Side-chain swaps in a nanobody against ribosome recycling factor

Target, ribosome recycling factor from the Parcubacteria group: MEIPDFKNKLKEVSNFLSSELSKIRSGRATPALVEDILVDYFGAKTPIKGLAGISSLDARTLVIEPWDKNAVESIAKAIAGAGIGSQPIVNGNAIRVALSQLTEERRKELIKIVSQKMEEAKIRARRLRDEAVKDIQQEKSEDIKFRKKEEIEKTMKENNQVLDELKNKKEKELMS

Starting binder, a nanobody (VHH) of 112 residues: EVQLVESGGGLVQAGGSLRLSCVASGITIKNSAMAWYRQPPGNERDWVATIYLGRKYYADSVKGRFTVSRDNAKNTLYLQMNSLEPEDTATYYCWDRNKKIWGQGTLVTVSS

Computed backbone of the complex, before any changes:
Amino acid sequence: MEIPDFKNKLKEVSNFLSSELSKIRSGRATPALVEDILVDYFGAKTPIKGLAGISSLDARTLVIEPWDKNAVESIAKAIAGAGIGSQPIVNGNAIRVALSQLTEERRKELIKIVSQKMEEAKIRARRLRDEAVKDIQQEKSEDIKFRKKEEIEKTMKENNQVLDELKNKKEKELMS
Amino acid sequence: EVQLVESGGGLVQAGGSLRLSCVASGITIKNSAMAWYRQPPGNERDWVATIYLGRKYYADSVKGRFTVSRDNAKNTLYLQMNSLEPEDTATYYCWDRNKKIWGQGTLVTVSS
Repeated sequence: MEIPDFKNKLKEVSNFLSSELSKIRSGRATPALVEDILVDYFGAKTPIKGLAGISSLDARTLVIEPWDKNAVESIAKAIAGAGIGSQPIVNGNAIRVALSQLTEERRKELIKIVSQKMEEAKIRARRLRDEAVKDIQQEKSEDIKFRKKEEIEKTMKENNQVLDELKNKKEKELMS
Repeated sequence: EVQLVESGGGLVQAGGSLRLSCVASGITIKNSAMAWYRQPPGNERDWVATIYLGRKYYADSVKGRFTVSRDNAKNTLYLQMNSLEPEDTATYYCWDRNKKIWGQGTLVTVSS
């Protein structure tokens, strides 16, 4: 595994962790919670982001404003059936989704899940580091081998900092 | 009579580009929400892109590669498709919200 390829695969690890953490509901209202929910729109499955503008009214409330008035009830029904724990409220051509606060027990549970996903990412990063170190053993020059190993360790340290930042950001969102 | 007629489909190699057109007759498209959908062989019709009042929205699978646009003087909706992949092979349909109608479709085949 060449060092550029190693760096790319480490980036994939941090991107995957970011994606996994985004699936954990923090009680904050972001368009990501609803934008990919599919709605049956004149015989075609269409995500909400293709039918409506989505914005945050405040930290716990989404406003969905469909381009087509005829989609309002269908979007509200799709949101209600998506299991996000809140019933949408239709007000004219707008739909509001208010998120409930997490219980302390659920918050603690989600923090443990964040820690588990973080540990899984660190294990994957360590396996990639071990593969890269194994591959540099083909170097004939001990000086070049040492410098490449130092670059691998530097890259690992930087990646662990990115992973820690992702974890800390998500834990802060869950505690707020 | 109200019609949407798609054109510009065809056979293209991976990495290539095509521009689809959807000419509207019997209606004015200026203030309508319009969209492109595609139906891959053996699959359901999937949303591709929407344009409304200058706002443009794209499916994740095409974002950065496809551009929807509209020429009001020609009453025509466009889909510029760049960096085509075999997975983009489908019949492409134009949709108009005001009349709630589909075009007849234009076939795009992307070979590897």

The site on the target comprised Y41, A44, K45, T46 and P47 in strands, K49, G50, L51 and N70 in helices, and D36, F42, W67 and D68 in loops. Residues are numbered sequentially along each chain, not by an antibody scheme. All structures and binding effects described here were inferred by computation, and none was observed in an experiment. Each round made one swap in the parent, meaning the best design up to that point.

Round 1 tried W95Y in CDR3. The starting design had no reliable pose on the target, so no contacts could be assigned to W95. With W95Y, predicted binding came out weaker than for the parent. The variant could not be placed reliably either, leaving no contacts to explain why the smaller ring did worse. W95 was kept.

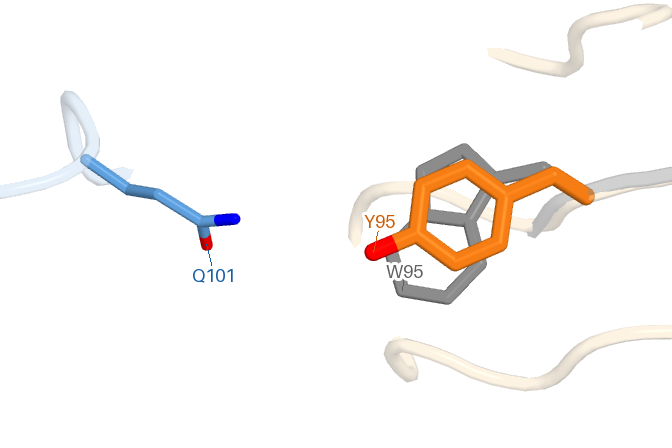
W95Y near target Q101, with the old binder laid onto the new pose, the old side chain in gray, the new one in orange and the target residue in blue. Throughout, dashed lines are the polar contacts of just the one model drawn; the description keeps to bonds found in a majority of the models.

Round 2 tried K100H, also in CDR3. With the parent's pose unsettled, K100 had no known partners. Predicted engagement of the target by the K100H variant intensified greatly. H100 lay against target F42 and N70 and formed hydrogen bonds to target D68 and N70. Histidine has a compact ring that can both pack and hydrogen-bond, which probably suited this partly aromatic, partly polar patch better than a long, flexible lysine did. The K100H variant became the parent.

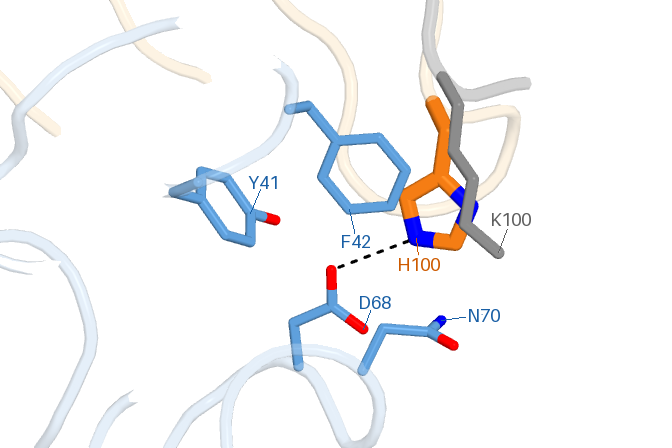
K100H with target Y41, F42, D68 and N70.

Round 3 tried H100L, replacing the ring that touched target F42 and hydrogen-bonded to target D68 and N70. Computed scoring of H100L against the target placed it far below the parent. Leucine still reached target F42 but lost the hydrogen bonds and the packing on target N70. Hydrophobic contact alone was apparently not enough here, which pointed to the polar ring atoms as much of histidine's value. H100 stayed.

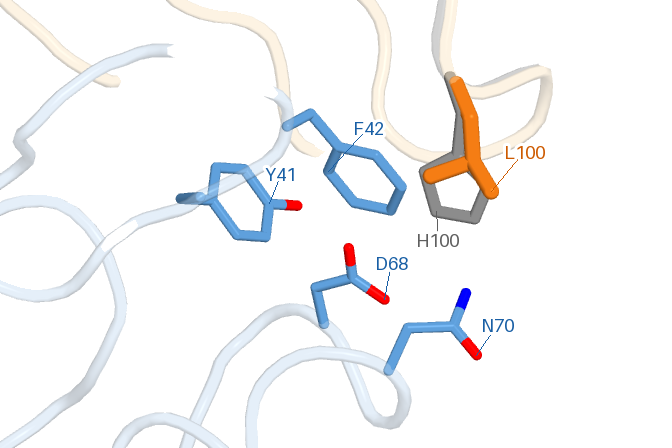
H100L with target Y41, F42, D68 and N70.

Round 4 tried A33D in CDR1, where the alanine rested against target W67. The complex between the target and the A33D variant was predicted to bind far less tightly than the parent complex. The binder no longer had a dependable pose. A likely reason was that a larger, charged side chain, which is costly to strip of water, fitted poorly where a methyl group had met the tryptophan. A33 was retained.

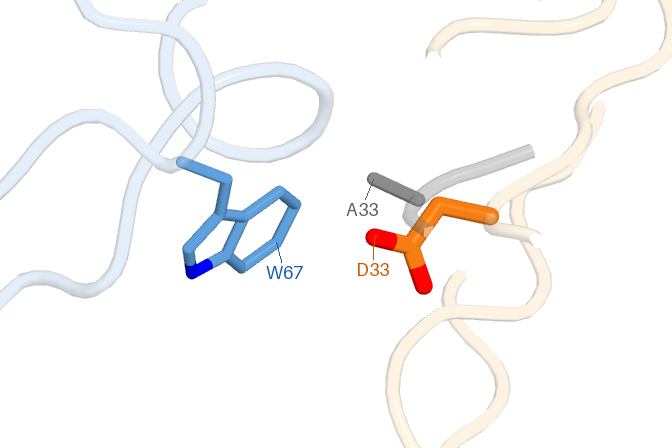
A33D with target W67.

Round 5 tried R97F in CDR3. R97 hydrogen-bonded to the backbone of target W67 and lay against target D68. With R97F, modelled binding came out stronger than for the parent. F97 contacted target Y41, L51, W67 and D68, and binder H100 gained packing against target D68. The phenyl ring seemed to fill a largely hydrophobic hollow well enough to outweigh the lost hydrogen bond. The swap was carried forward, making R97F/K100H the parent.

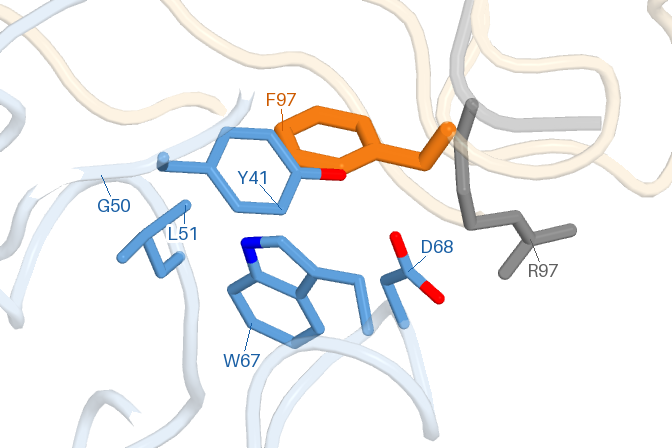
R97F with target Y41, G50, L51, W67 and D68.

Round 6 tried L53G in CDR2, at a leucine with no consistent contact with the target. Predicted engagement by the L53G variant persisted essentially unchanged. Glycine made no lasting contact either, suggesting that this side chain contributed little to the interface. The parent was kept.

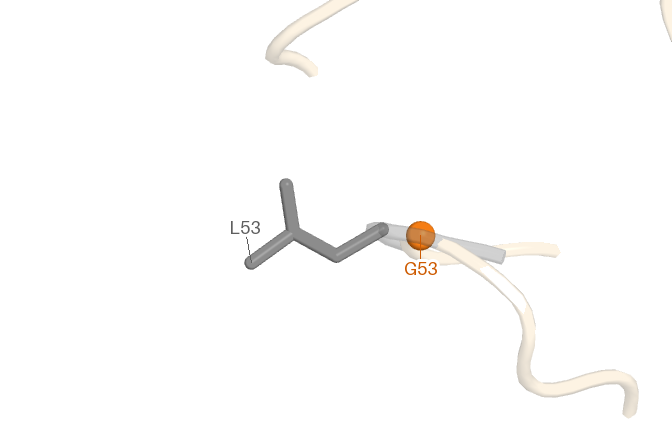
L53G, with no target residue near enough to be drawn.

Round 7 tried Y52F in CDR2, where the tyrosine leaned on target W67. Computed scoring placed Y52F about level with the parent. F52 kept the same contact, so the ring probably supplied the packing and the hydroxyl added little. The swap was not adopted.

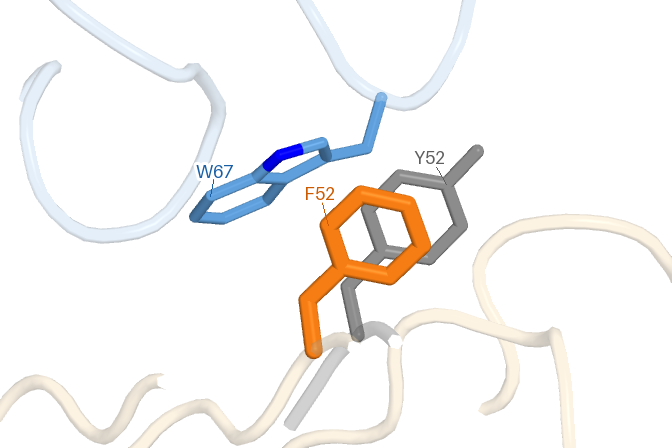
Y52F with target W67.

Round 8 tried F97V, replacing the ring that sat among target Y41, L51, W67 and D68. The F97V complex was predicted to hold together less tightly than the parent's. V97 lost that packing and made a hydrogen bond through its backbone to target Y41, while binder N98 gained one to the backbone of target W67. Meanwhile, the hydrogen bonds from binder W95 to target Y41 and from binder H100 to target N70 disappeared. Valine is hydrophobic but was probably too short to fill the hollow, and the neighbouring CDR3 residues appeared to shift in response. F97 stayed.

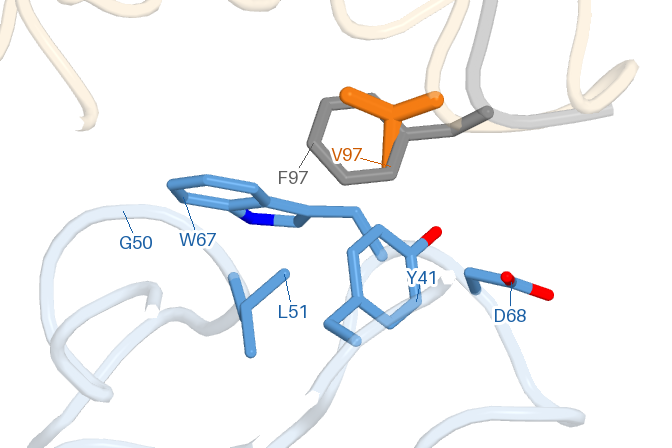
F97V with target Y41, G50, L51, W67 and D68.

Round 9 tried Y57H in CDR2, at another tyrosine lying against target W67. With Y57H, predicted binding came out about equal to the parent's. H57 still touched target W67, so a smaller, more polar ring seemed adequate for this contact. The parent did not change.

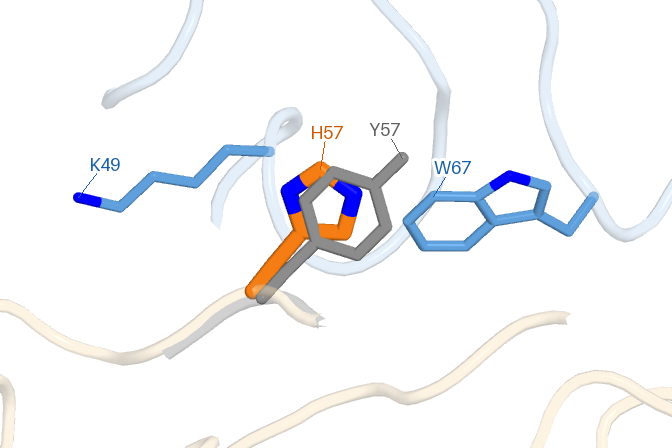
Y57H with target K49 and W67.

Round 10 tried Y58R in CDR2. Y58 only grazed target K49. Modelled engagement of the target by the Y58R variant remained much the same. R58 was just as marginal a neighbour of target K49, and the two positive charges were presumably too far apart or too exposed to water to repel appreciably. Y58 was kept.

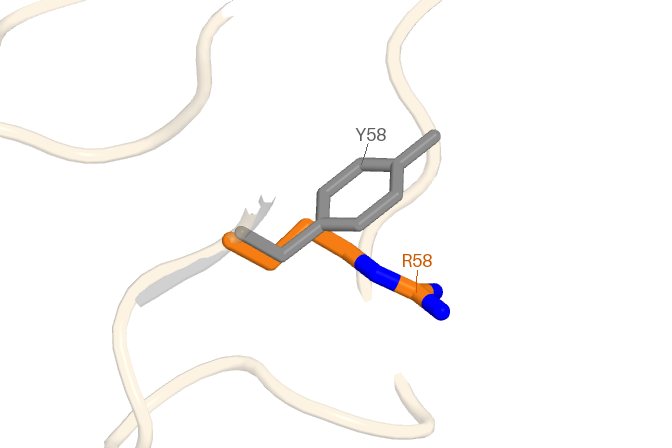
Y58R, with no target residue close enough to be shown.

Round 11 tried Y58D, putting the opposite charge in place of the tyrosine that brushed target K49. Computed scoring put Y58D roughly level with the parent. D58 also made only glancing contact with that lysine and formed no salt bridge. Since neither charge made a clear difference, binder position 58 probably lay at the fringe of the interface. The swap was set aside.

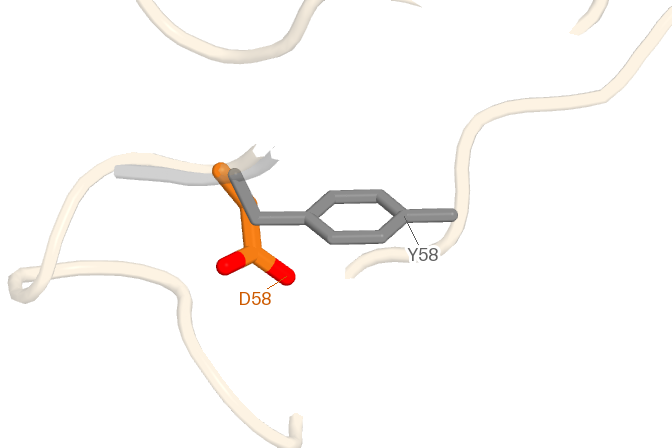
Y58D, with no target residue within drawing distance.

Round 12 tried R55Q in CDR2, where the arginine had only slight contact with target W67. The complex with the R55Q variant was expected to bind about as tightly as the parent complex. Q55 had no persistent partner on the target, which suggested that neither the arginine's charge nor its light touch had mattered much. The parent was retained.

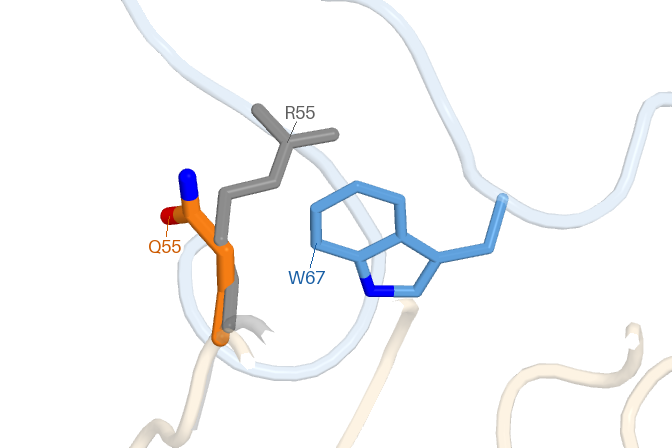
R55Q with target W67.

Round 13 tried T50V in CDR2. Binder T50 hydrogen-bonded to the backbone of target G50 and sat against target W67. With T50V, computed binding came out about the same as for the parent. Valine, similar in shape but lacking the hydroxyl, kept the contact with target W67 and lost the hydrogen bond. That bond may have been worth little overall, since a hydroxyl gives up bonds to water in order to make one. T50 stayed.

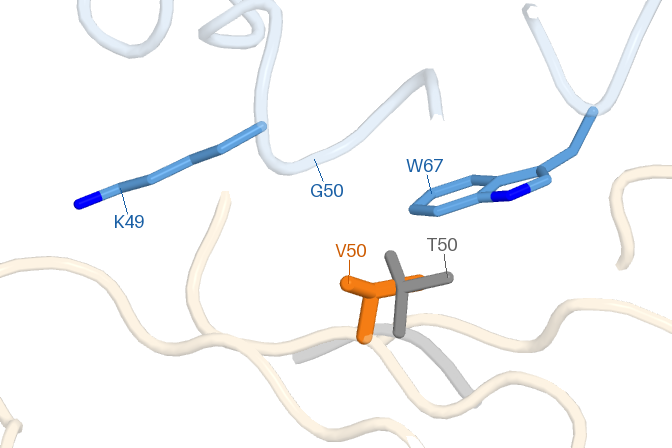
T50V with target K49, G50 and W67.

Round 14 tried T50A, shortening the same threonine that linked target G50 and W67. Predicted engagement by the T50A variant held about steady. A50 still reached target W67, without the hydrogen bond. This supported the inference that the hydroxyl was dispensable and that a small side chain gave enough packing. The parent was unchanged.

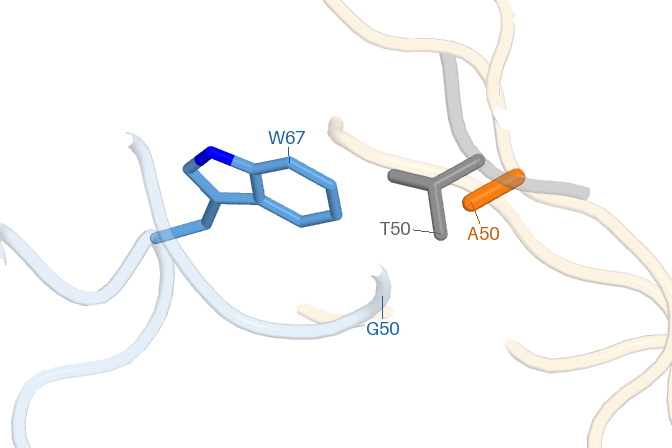
T50A with target G50 and W67.

Round 15 tried Y57W, enlarging the CDR2 ring that rested on target W67. Computed scoring of Y57W left it about even with the parent. W57 maintained that contact, while binder W102 in the framework lost its contact with target A44. Tyrosine, histidine and tryptophan all fared alike at binder position 57, so ring size did not appear to be limiting. Y57 was kept.

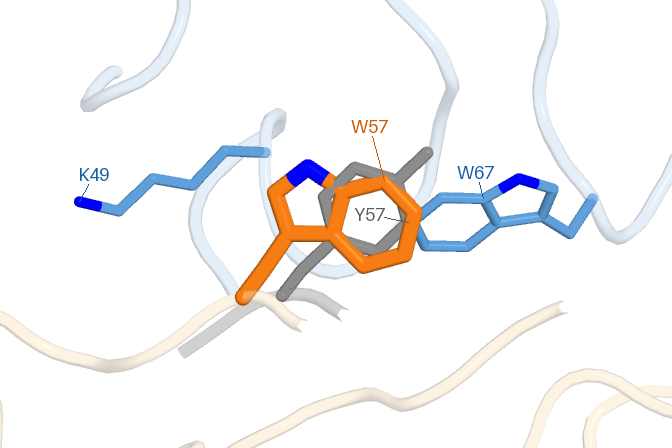
Y57W with target K49 and W67.

Round 16 tried T50I, again at the threonine that bonded to the backbone of target G50 and touched target W67. The T50I complex was predicted to bind less tightly than the parent complex. I50 packed against both target residues and made no hydrogen bond. Valine and alanine had lost that bond at no evident cost, so the likelier cause was isoleucine's extra bulk crowding the target backbone. The swap was dropped.

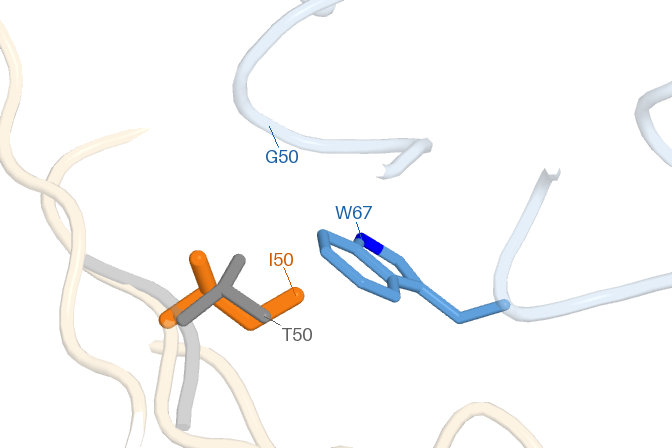
T50I with target G50 and W67.

The best design overall was R97F/K100H. Its predicted binding was far better than that of the starting design, and its interface was modelled with moderate confidence.

Final sequence: EVQLVESGGGLVQAGGSLRLSCVASGITIKNSAMAWYRQPPGNERDWVATIYLGRKYYADSVKGRFTVSRDNAKNTLYLQMNSLEPEDTATYYCWDFNKHIWGQGTLVTVSS

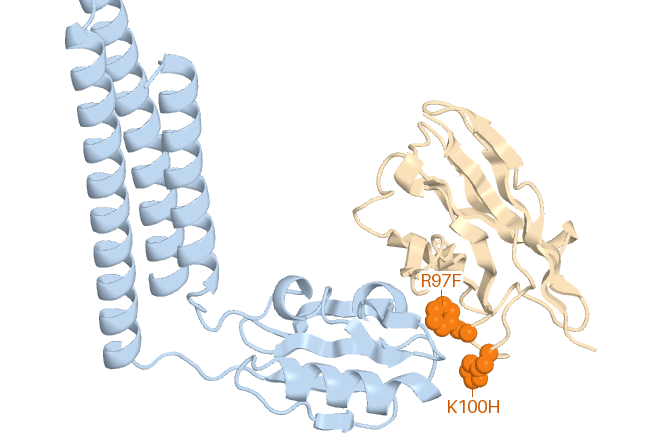
The whole final complex, with the target in pale blue, the binder in pale orange and the changed side chains, F97 and H100, as orange spheres.

Taken together, the predictions favored a binder whose CDR3 matched both the hydrophobic and the polar parts of the site. At binder position 100 they favored histidine, which packed against target F42 while hydrogen-bonding to target D68 and N70; lysine and leucine did far worse. At binder position 97 they favored an aromatic ring large enough to span target Y41, L51, W67 and D68, with phenylalanine ahead of both arginine and valine. Binder W95 lay against target Y41 and F42 and hydrogen-bonded to Y41. Tryptophan was preferred to tyrosine there, although that comparison was made before the binder had a reliable pose.

The framework supplied further modelled contacts. Binder Y37 touched target A44 and T46 and hydrogen-bonded to the latter, binder W47 covered target T46, P47, K49 and G50, and binder W102 met target A44. Binder D60 formed a salt bridge with target K49 but sat near the like charge of target D36, and binder K63 lay close to the like charge of target K49. None of these positions was swapped, so their individual worth remained untested.

Around target W67, the predictions favored alanine over aspartate at binder position 33 and a side chain no larger than threonine or valine at position 50. They accepted every ring tried at binder positions 52 and 57, and were indifferent to the swaps at 53, 55 and 58. The changes they argued against most clearly were a negative charge at 33, extra bulk at 50, a short side chain at 97 and a purely hydrophobic one at 100.